User: What is the target, and where is the binder meant to sit?

Expert: The target is a major tail protein, or possibly one domain of it. The site is a patch of strands and loops, with a few nonpolar side chains among many charged and polar ones.

User: The target sequence is: MAASAVFSEYELRRMAIKFASEETATEASCVGSCSEEMDVRKVVKKCRGIEVKTRVKGSGTGKLSISMHVPKDTYDGMFGMRVEGLIDGVRAYGQSSTHPEFCITQEVYDEDGNKKYKAYPRCIMESGVSRSIENGAEEVKEVDLEISVMPDDYGQGMYEALDSELKEDTVKQNWMSKFDPDTMYTSLSHA

The starting minibinder, 66 residues long, is: GEEEVERLYELYKEKYEAVLDFIEENRGSLSPEEKEAAREMYRYYTYLYVYYRYYRDKYRELRRRQ

Predicted starting complex, target first:
């Protein structure tokens, strides 16, 4: 029992990344840190040029800053390194490397082990390739990723759901592997 | 330069927000074709907004180091 449950995002245990060309997401769970900043906008109502009402709403845009060890194929995808015309095995980063959009999904836990699902359906790498080598270091360095969050077709930059409150088993089962914003809405709201 | 980046950031923020306001004001009256056109504009402007936000943030970071 908890009359008013508090959920503090404490631990990110799973993350997956899905490109539009893929049927299912690729696990990318070796995350050291993740921070989220979602933007707001001000909506002003005026009467005869005088401000009479102001509302603050989410804008659907935002930013993720992630430090992690990224699977090679995922990294190559995020930065458009599979340039057409290269021989097998070669990757390049240059004028023909277009950063594609991708979806990020996560399983996050509070300090008591309660689970929350998160999704950012429309992301893009906002920084270029940035990697460093430190010879002789005792720990392998994580890469730092600066990621822009953009709104999807429904205007949402992010979806989340507590495992305890989400009733749809199929949605839970597909969240990480093939997240689909359409499944977040009732059929009536699609109209 | 920094001034140009700040201007473009504000421009695309304004354009993006105008498309959202248009969609909200006309939700029930847009045809499927009009909804798709609005979606394309909104995807384009949000892309440009986050693009110039990144460079605005870079200029502000450099200024703080001085």
């Amino acid at each position: 029992m908890a009359a008013s449950a508090v959920f503090s995002e404490y631990e990110l245990r799973r993350m997956a990344i899905k490109f539009a060309s893929e049927e299912t997401a690729t696990e990318a769970s070796c995350v050291g840190s993740c921070s989220e900043e979602m933007d707001v906008r001000k909506v002003v109502k005026k009467c005869r040029g005088i401000e009479v009402k102001t509302r603050v709403k989410g804008s659907g845009t935002g930013k993720l800053s992630i430090s992690m060890h990224v699977p090679k194929d995922t990294y190559d995808g995020m930065f458009g390194m599979r340039v057409e015309g290269l021989i097998d095995g070669v990757r390049a980063y240059g004028q023909s490397s277009t950063h594609p959009e991708f979806c990020i999904t996560q399983e996050v836990y509070d300090e008591d082990g309660n689970k929350k699902y998160k999704a950012y359906p429309r992301c893009i790498m906002e920084s270029g390739v940035s990697r460093s080598i430190e010879n002789g270091a005792e720990e392998v360095k994580e890469v730092d990723l600066e990621i822009s969050v953009m709104p999807d077709d429904y205007g949402q930059g992010m979806y989340e759901a507590l495992d305890s409150e989400l009733k749809e088993d199929t949605v839970k089962q597909n969240w990480m592997s093939k997240f689909d914003p359409d499944t977040m809405y009732t059929s009536l709201s699609h109209a | 330069g920094e001034e140009e980046v700040e201007r473009l950031y504000e421009l695309y923020k304004e354009k993006y927000e105008a498309v959202l306001d248009f969609i909200e004001e006309n939700r029930g009256s847009l045809s499927p074709e009009e909804k798709e056109a609005a979606r394309e504009m909104y995807r384009y402007y949000t892309y440009l907004y986050v693009y110039y936000r990144y460079y605005r943030d870079k200029y502000r970071e450099l200024r703080r180091r001085q």

How are its mutants judged?

Expert: Structures and the effects of swaps all come from computational prediction, not measurement. Each mutant is made from and compared with the reference, the best design so far.

User: What does binder Thr46 to Tyr do?

Expert: Thr46 is in helix 2, and its contacts are unknown because the starting design cannot be placed reliably on the target. The swap is disfavored by the calculation. The mutant's placement is also uncertain, so no contact explains the result.

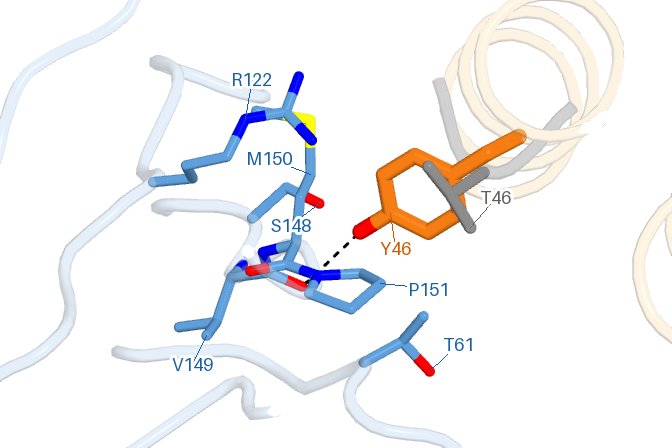
Thr46 to Tyr, with the old side chain gray, the new one orange, and target residues including Arg122, Met150 and Pro151 blue. Each close-up shows one of several predicted models, with close polar atoms joined by dashes; the text follows the consensus of the predictions, so the two can differ.

User: And Arg53 to Tyr?

Expert: Binder Arg53, further along helix 2, likewise has no assignable partners. Computed binding goes down, and the start remains the reference. With no trustworthy model of this complex, the cause stays open.

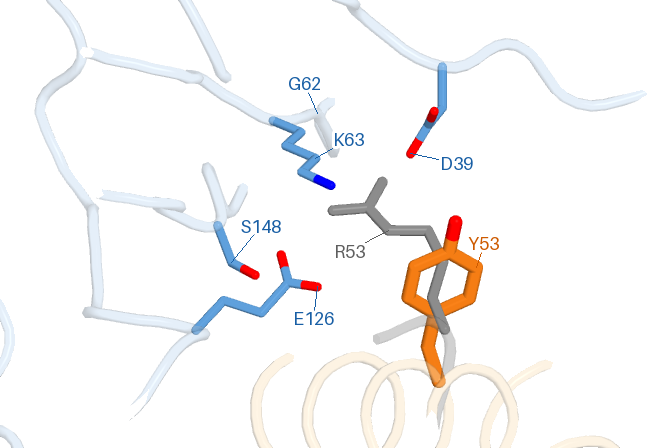
Arg53 to Tyr, with target Asp39, Gly62, Lys63, Glu126 and Ser148.

User: What about Tyr42 to Arg?

Expert: The contacts of binder Tyr42, in helix 2, are also undetermined. This swap is predicted to strengthen binding, and the mutant becomes the reference. Arg42 lies against target Pro151 and hydrogen-bonds to the backbone of target Asp153. A long, positive hydrogen-bond donor plausibly suits this acidic loop better than a ring does.

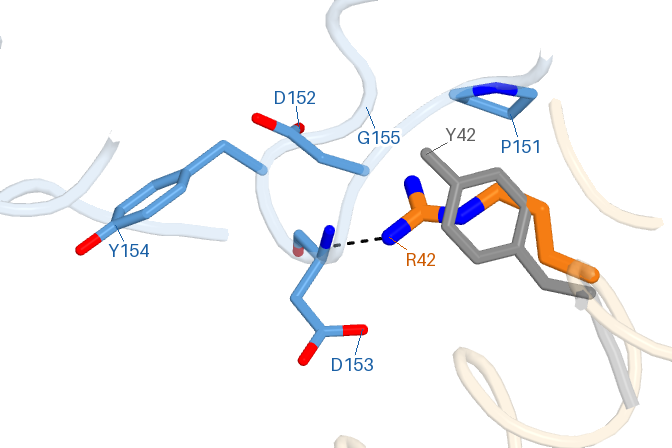
Tyr42 to Arg, beside the target loop from Pro151 to Gly155.

User: How does Tyr51 to Lys fare?

Expert: Binder Tyr51, in helix 2, has no consistent partner on the target. The mutant outperforms the reference in silico, so Lys51 is carried forward. It only grazes target Glu126. Elsewhere, binder Asp57 gains a salt bridge to target Lys63, while binder Tyr47 loses contact with target Glu101 and Met150. The benefit may be indirect, through a shift in how the helix sits.

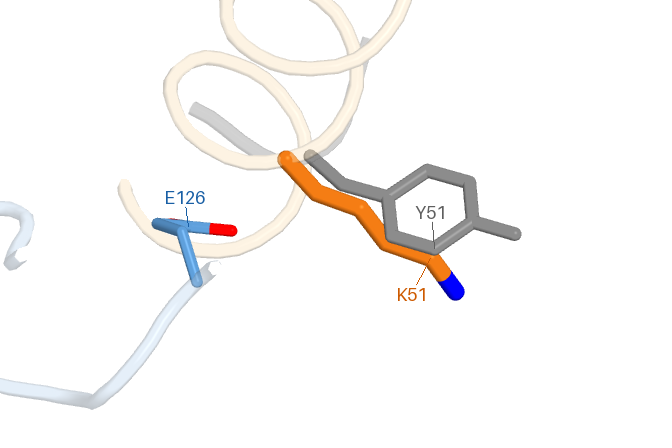
Tyr51 to Lys, with target Glu126.

User: What happens with Thr46 to Ser?

Expert: In the current reference, binder Thr46 rests on target Met150 and Pro151. Computed binding goes up sharply, making this mutant the reference. Ser46 keeps both contacts and adds a hydrogen bond to target Arg122. Binder Leu20, Arg42 and Tyr47 gain packing against target Ser59, Gly155 and Met150, respectively. Binder Arg42 loses a hydrogen bond to the backbone of target Asp152, and binder Arg43 a salt bridge to target Asp153. Dropping a methyl group while keeping the hydroxyl probably lets the helix settle into a tight spot.

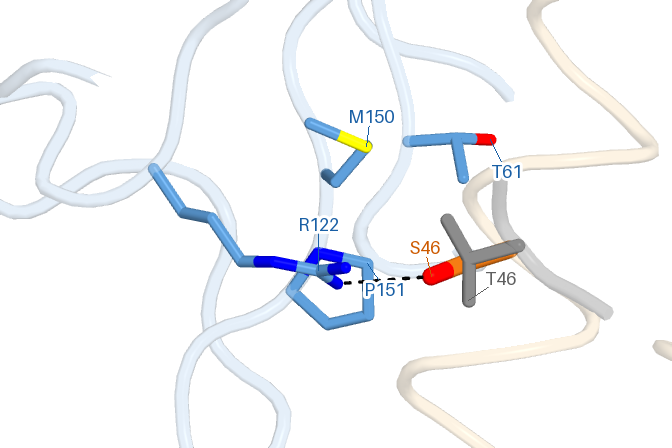
Thr46 to Ser, with target Thr61, Arg122, Met150 and Pro151.

User: And Tyr47 to Trp?

Expert: Binder Tyr47, in helix 2, touches target Ile124 and Met150. Predicted binding is about the same, so Tyr stays. Trp47 retains only the Met150 contact, suggesting that the larger ring finds no extra useful surface.

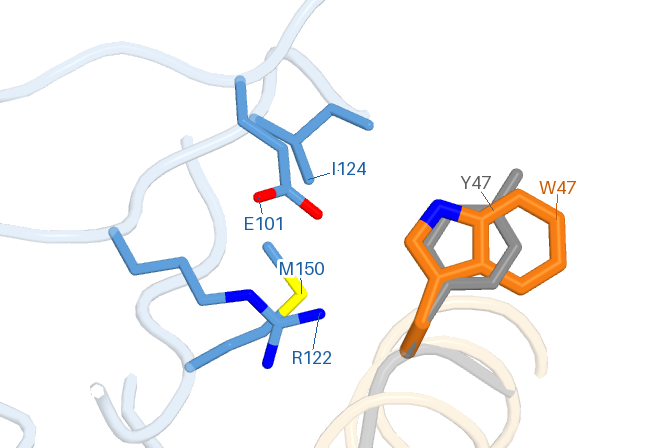
Tyr47 to Trp, with target Glu101, Arg122, Ile124 and Met150.

User: What does Ser46 to Tyr do?

Expert: Binder Ser46 hydrogen-bonds to target Arg122 and sits against Met150 and Pro151. The swap is predicted to destabilize the complex severely and is dropped. The binder no longer has a reliable placement. Since Ser beats Thr, and Tyr trails both, the likely reason is a lack of room.

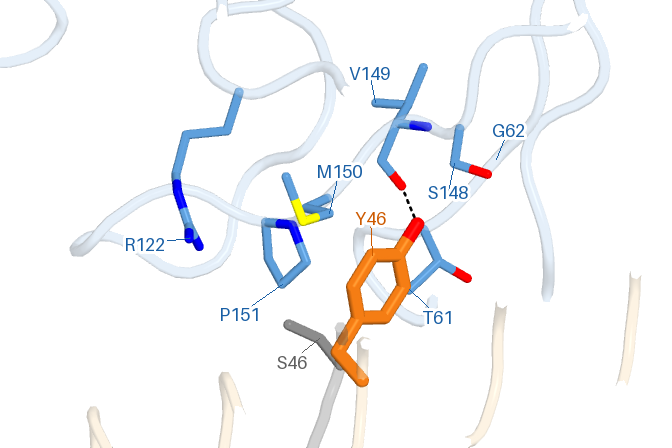
Ser46 to Tyr, with target residues including Thr61, Arg122, Met150 and Pro151.

User: How about Tyr54 to Phe?

Expert: Binder Tyr54, in helix 2, lies across target Glu126, Ser127 and Glu146. The calculation has no clear preference, and the reference stands. Phe54 covers the same residues, so the hydroxyl appears dispensable.

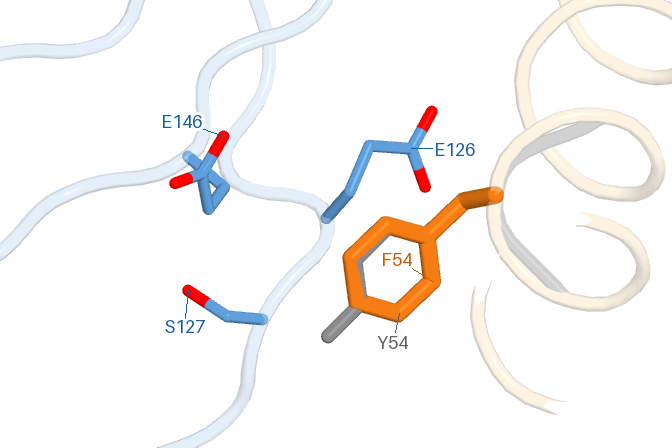
Tyr54 to Phe, with target Glu126, Ser127 and Glu146.

User: And Glu24 to Asp?

Expert: Binder Glu24, in helix 1, forms salt bridges with target Arg41 and Lys57. Computed binding holds steady, and Glu is retained. Asp24 makes both bridges too, probably because the flexible target side chains accommodate a shorter acid.

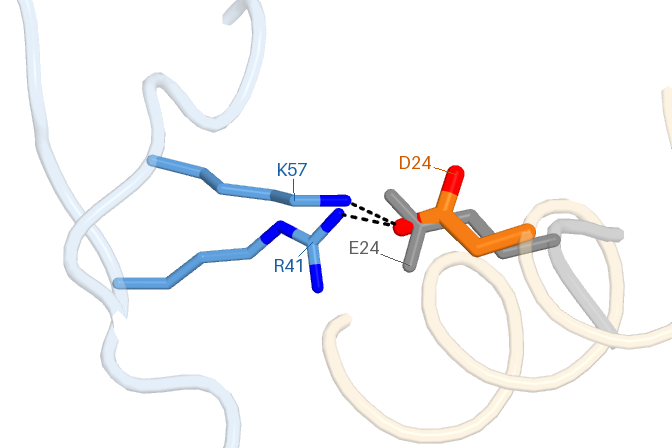
Glu24 to Asp, with target Arg41 and Lys57.

User: What follows from Lys51 to Glu?

Expert: Binder Lys51 has only marginal contact with target Glu126. The mutant performs on a par with the reference in silico and is not adopted. Glu51 brushes the same residue. As reversing the charge matters little, the earlier gain may owe more to removing Tyr than to adding a positive charge.

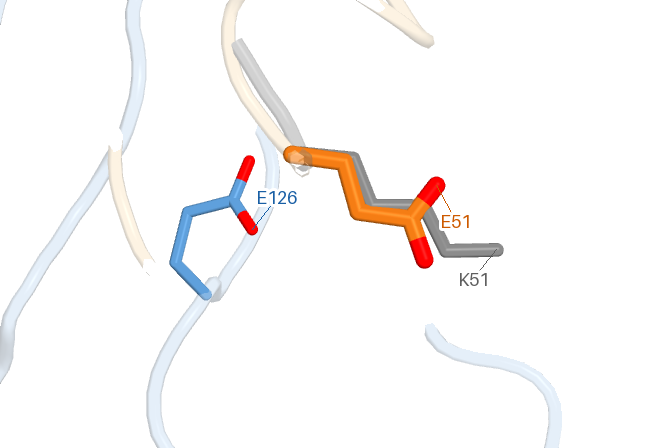
Lys51 to Glu, with target Glu126.

User: What about Ala18 to Lys?

Expert: Binder Ala18, in helix 1, makes no lasting contact with the target. Predicted binding is essentially unchanged, so Ala stays. Lys18 finds no partner either, as expected for a position outside the interface.

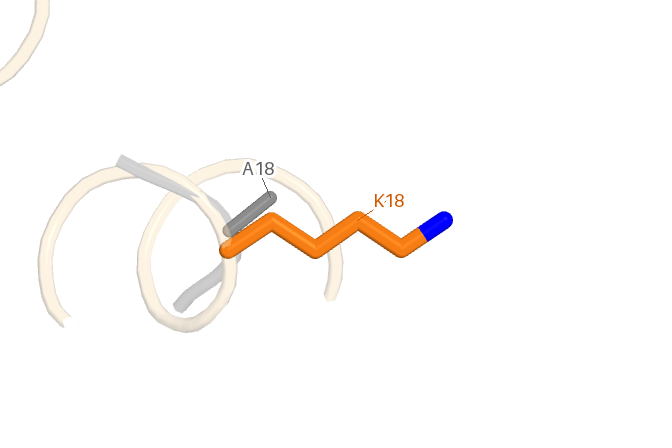
Ala18 to Lys, with no target residue near enough to draw.

User: And Arg53 to Gln?

Expert: Binder Arg53 now forms a salt bridge with target Asp39 and a hydrogen bond to the backbone of target Gly62. The swap is neither favored nor disfavored by the calculation, and Arg remains. Gln53 hydrogen-bonds to Asp39, which may partly make up for those interactions, while binder Arg42 loses its packing against target Gly155.

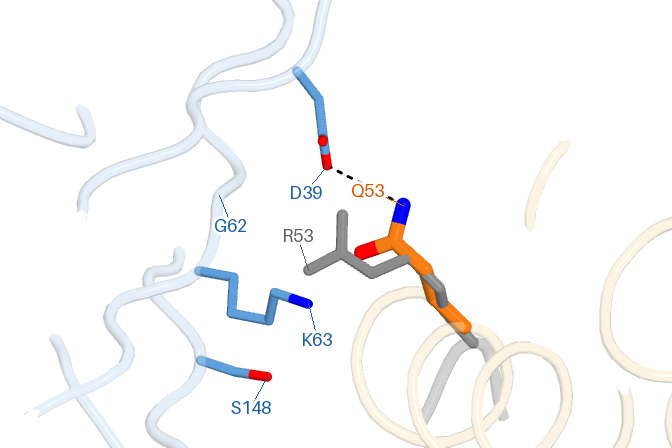
Arg53 to Gln, with target Asp39, Gly62, Lys63 and Ser148.

User: How does Tyr49 to Trp fare?

Expert: Binder Tyr49, in helix 2, leans on target Thr61. The swap is predicted to weaken binding and is not kept. Trp49 still touches Thr61, and binder Arg43 regains its salt bridge to target Asp153. These contacts do not explain the decline, though the bulkier ring may fit less well.

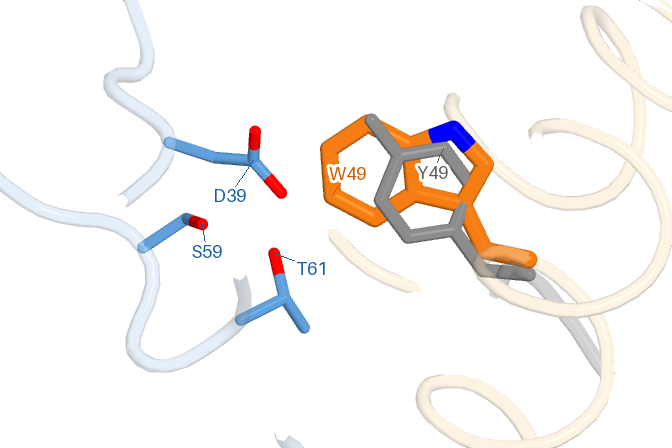
Tyr49 to Trp, with target Asp39, Ser59 and Thr61.

User: What does Arg53 to Asp do?

Expert: Binder Arg53 pairs with target Asp39 and the Gly62 backbone, as before. Computed binding hardly moves, leaving the reference in place. Asp53 puts a negative charge near target Asp39, and tolerance of that suggests the salt bridge contributes little overall.

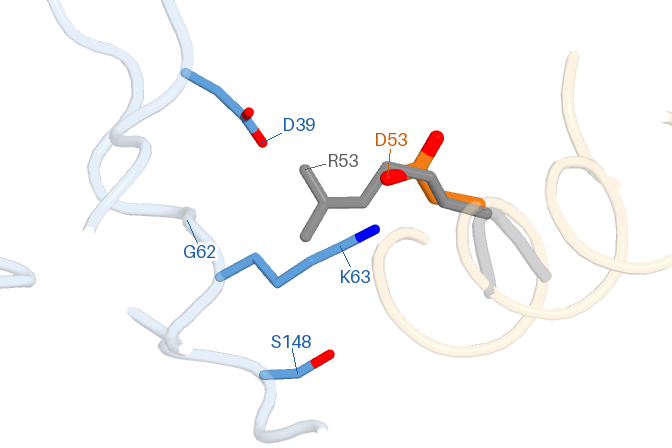
Arg53 to Asp, with target Asp39, Gly62, Lys63 and Ser148.

User: And Glu17 to Gln?

Expert: Binder Glu17, in helix 1, just reaches target Arg41. The mutant roughly ties with the reference in silico, so Glu stays. Gln17 packs against Arg41, while binder Tyr16 loses contact with target Pro151. The changes may cancel, or both may be minor.

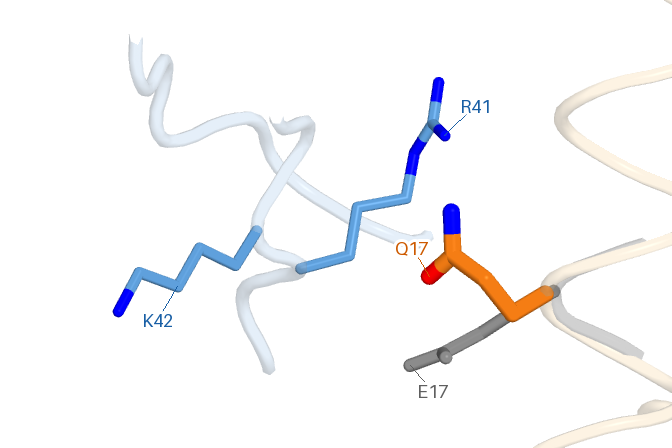
Glu17 to Gln, with target Arg41 and Lys42.

User: Which design comes out best overall?

Expert: The one combining Tyr42 to Arg, Tyr51 to Lys and Thr46 to Ser. It far outperforms the start in silico and has a confidently modelled interface. Its sequence is: GEEEVERLYELYKEKYEAVLDFIEENRGSLSPEEKEAAREMRRYYSYLYVKYRYYRDKYRELRRRQ

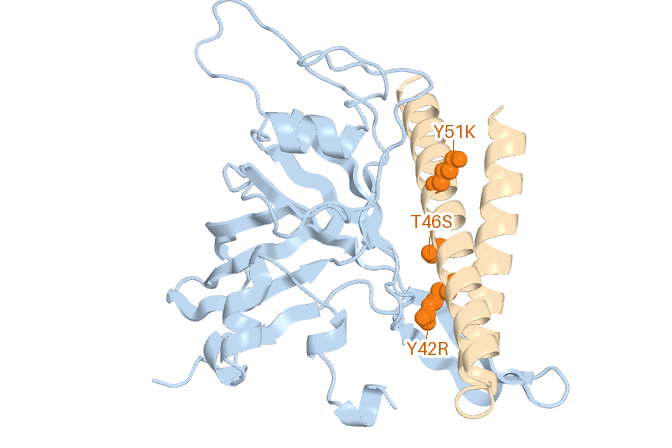
The final complex, with the target pale blue, the binder pale orange, and side chains that differ from the start as orange spheres.

User: What does this target want from a binder?

Expert: The predictions favor a small side chain at binder position 46, with Ser the best tried, facing target Arg122, Met150 and Pro151. They also favor Arg at binder position 42, against the target loop around Asp153, and Lys or Glu over Tyr at the peripheral position 51.

Much of the modelled packing comes from binder Tyr47, Tyr49, Val50 and Tyr54 in helix 2, with Tyr16 and Leu20 in helix 1. Trp at 47 and Phe at 54 serve about as well as Tyr. Complementary charges surround them: binder Asp21 meets target Arg41, either acid at binder position 24 meets target Arg41 and Lys57, and binder Arg43, Asp57 and Lys58 meet target Glu101, Lys63 and Glu146, respectively. Most of these pairs are untested by swaps, and binder position 53 shows that a modelled salt bridge can be dispensable.

Above all, the predictions argue against a bulky ring at binder position 46. They also disfavor Trp at 49 and, at least in the starting design, Tyr at 53.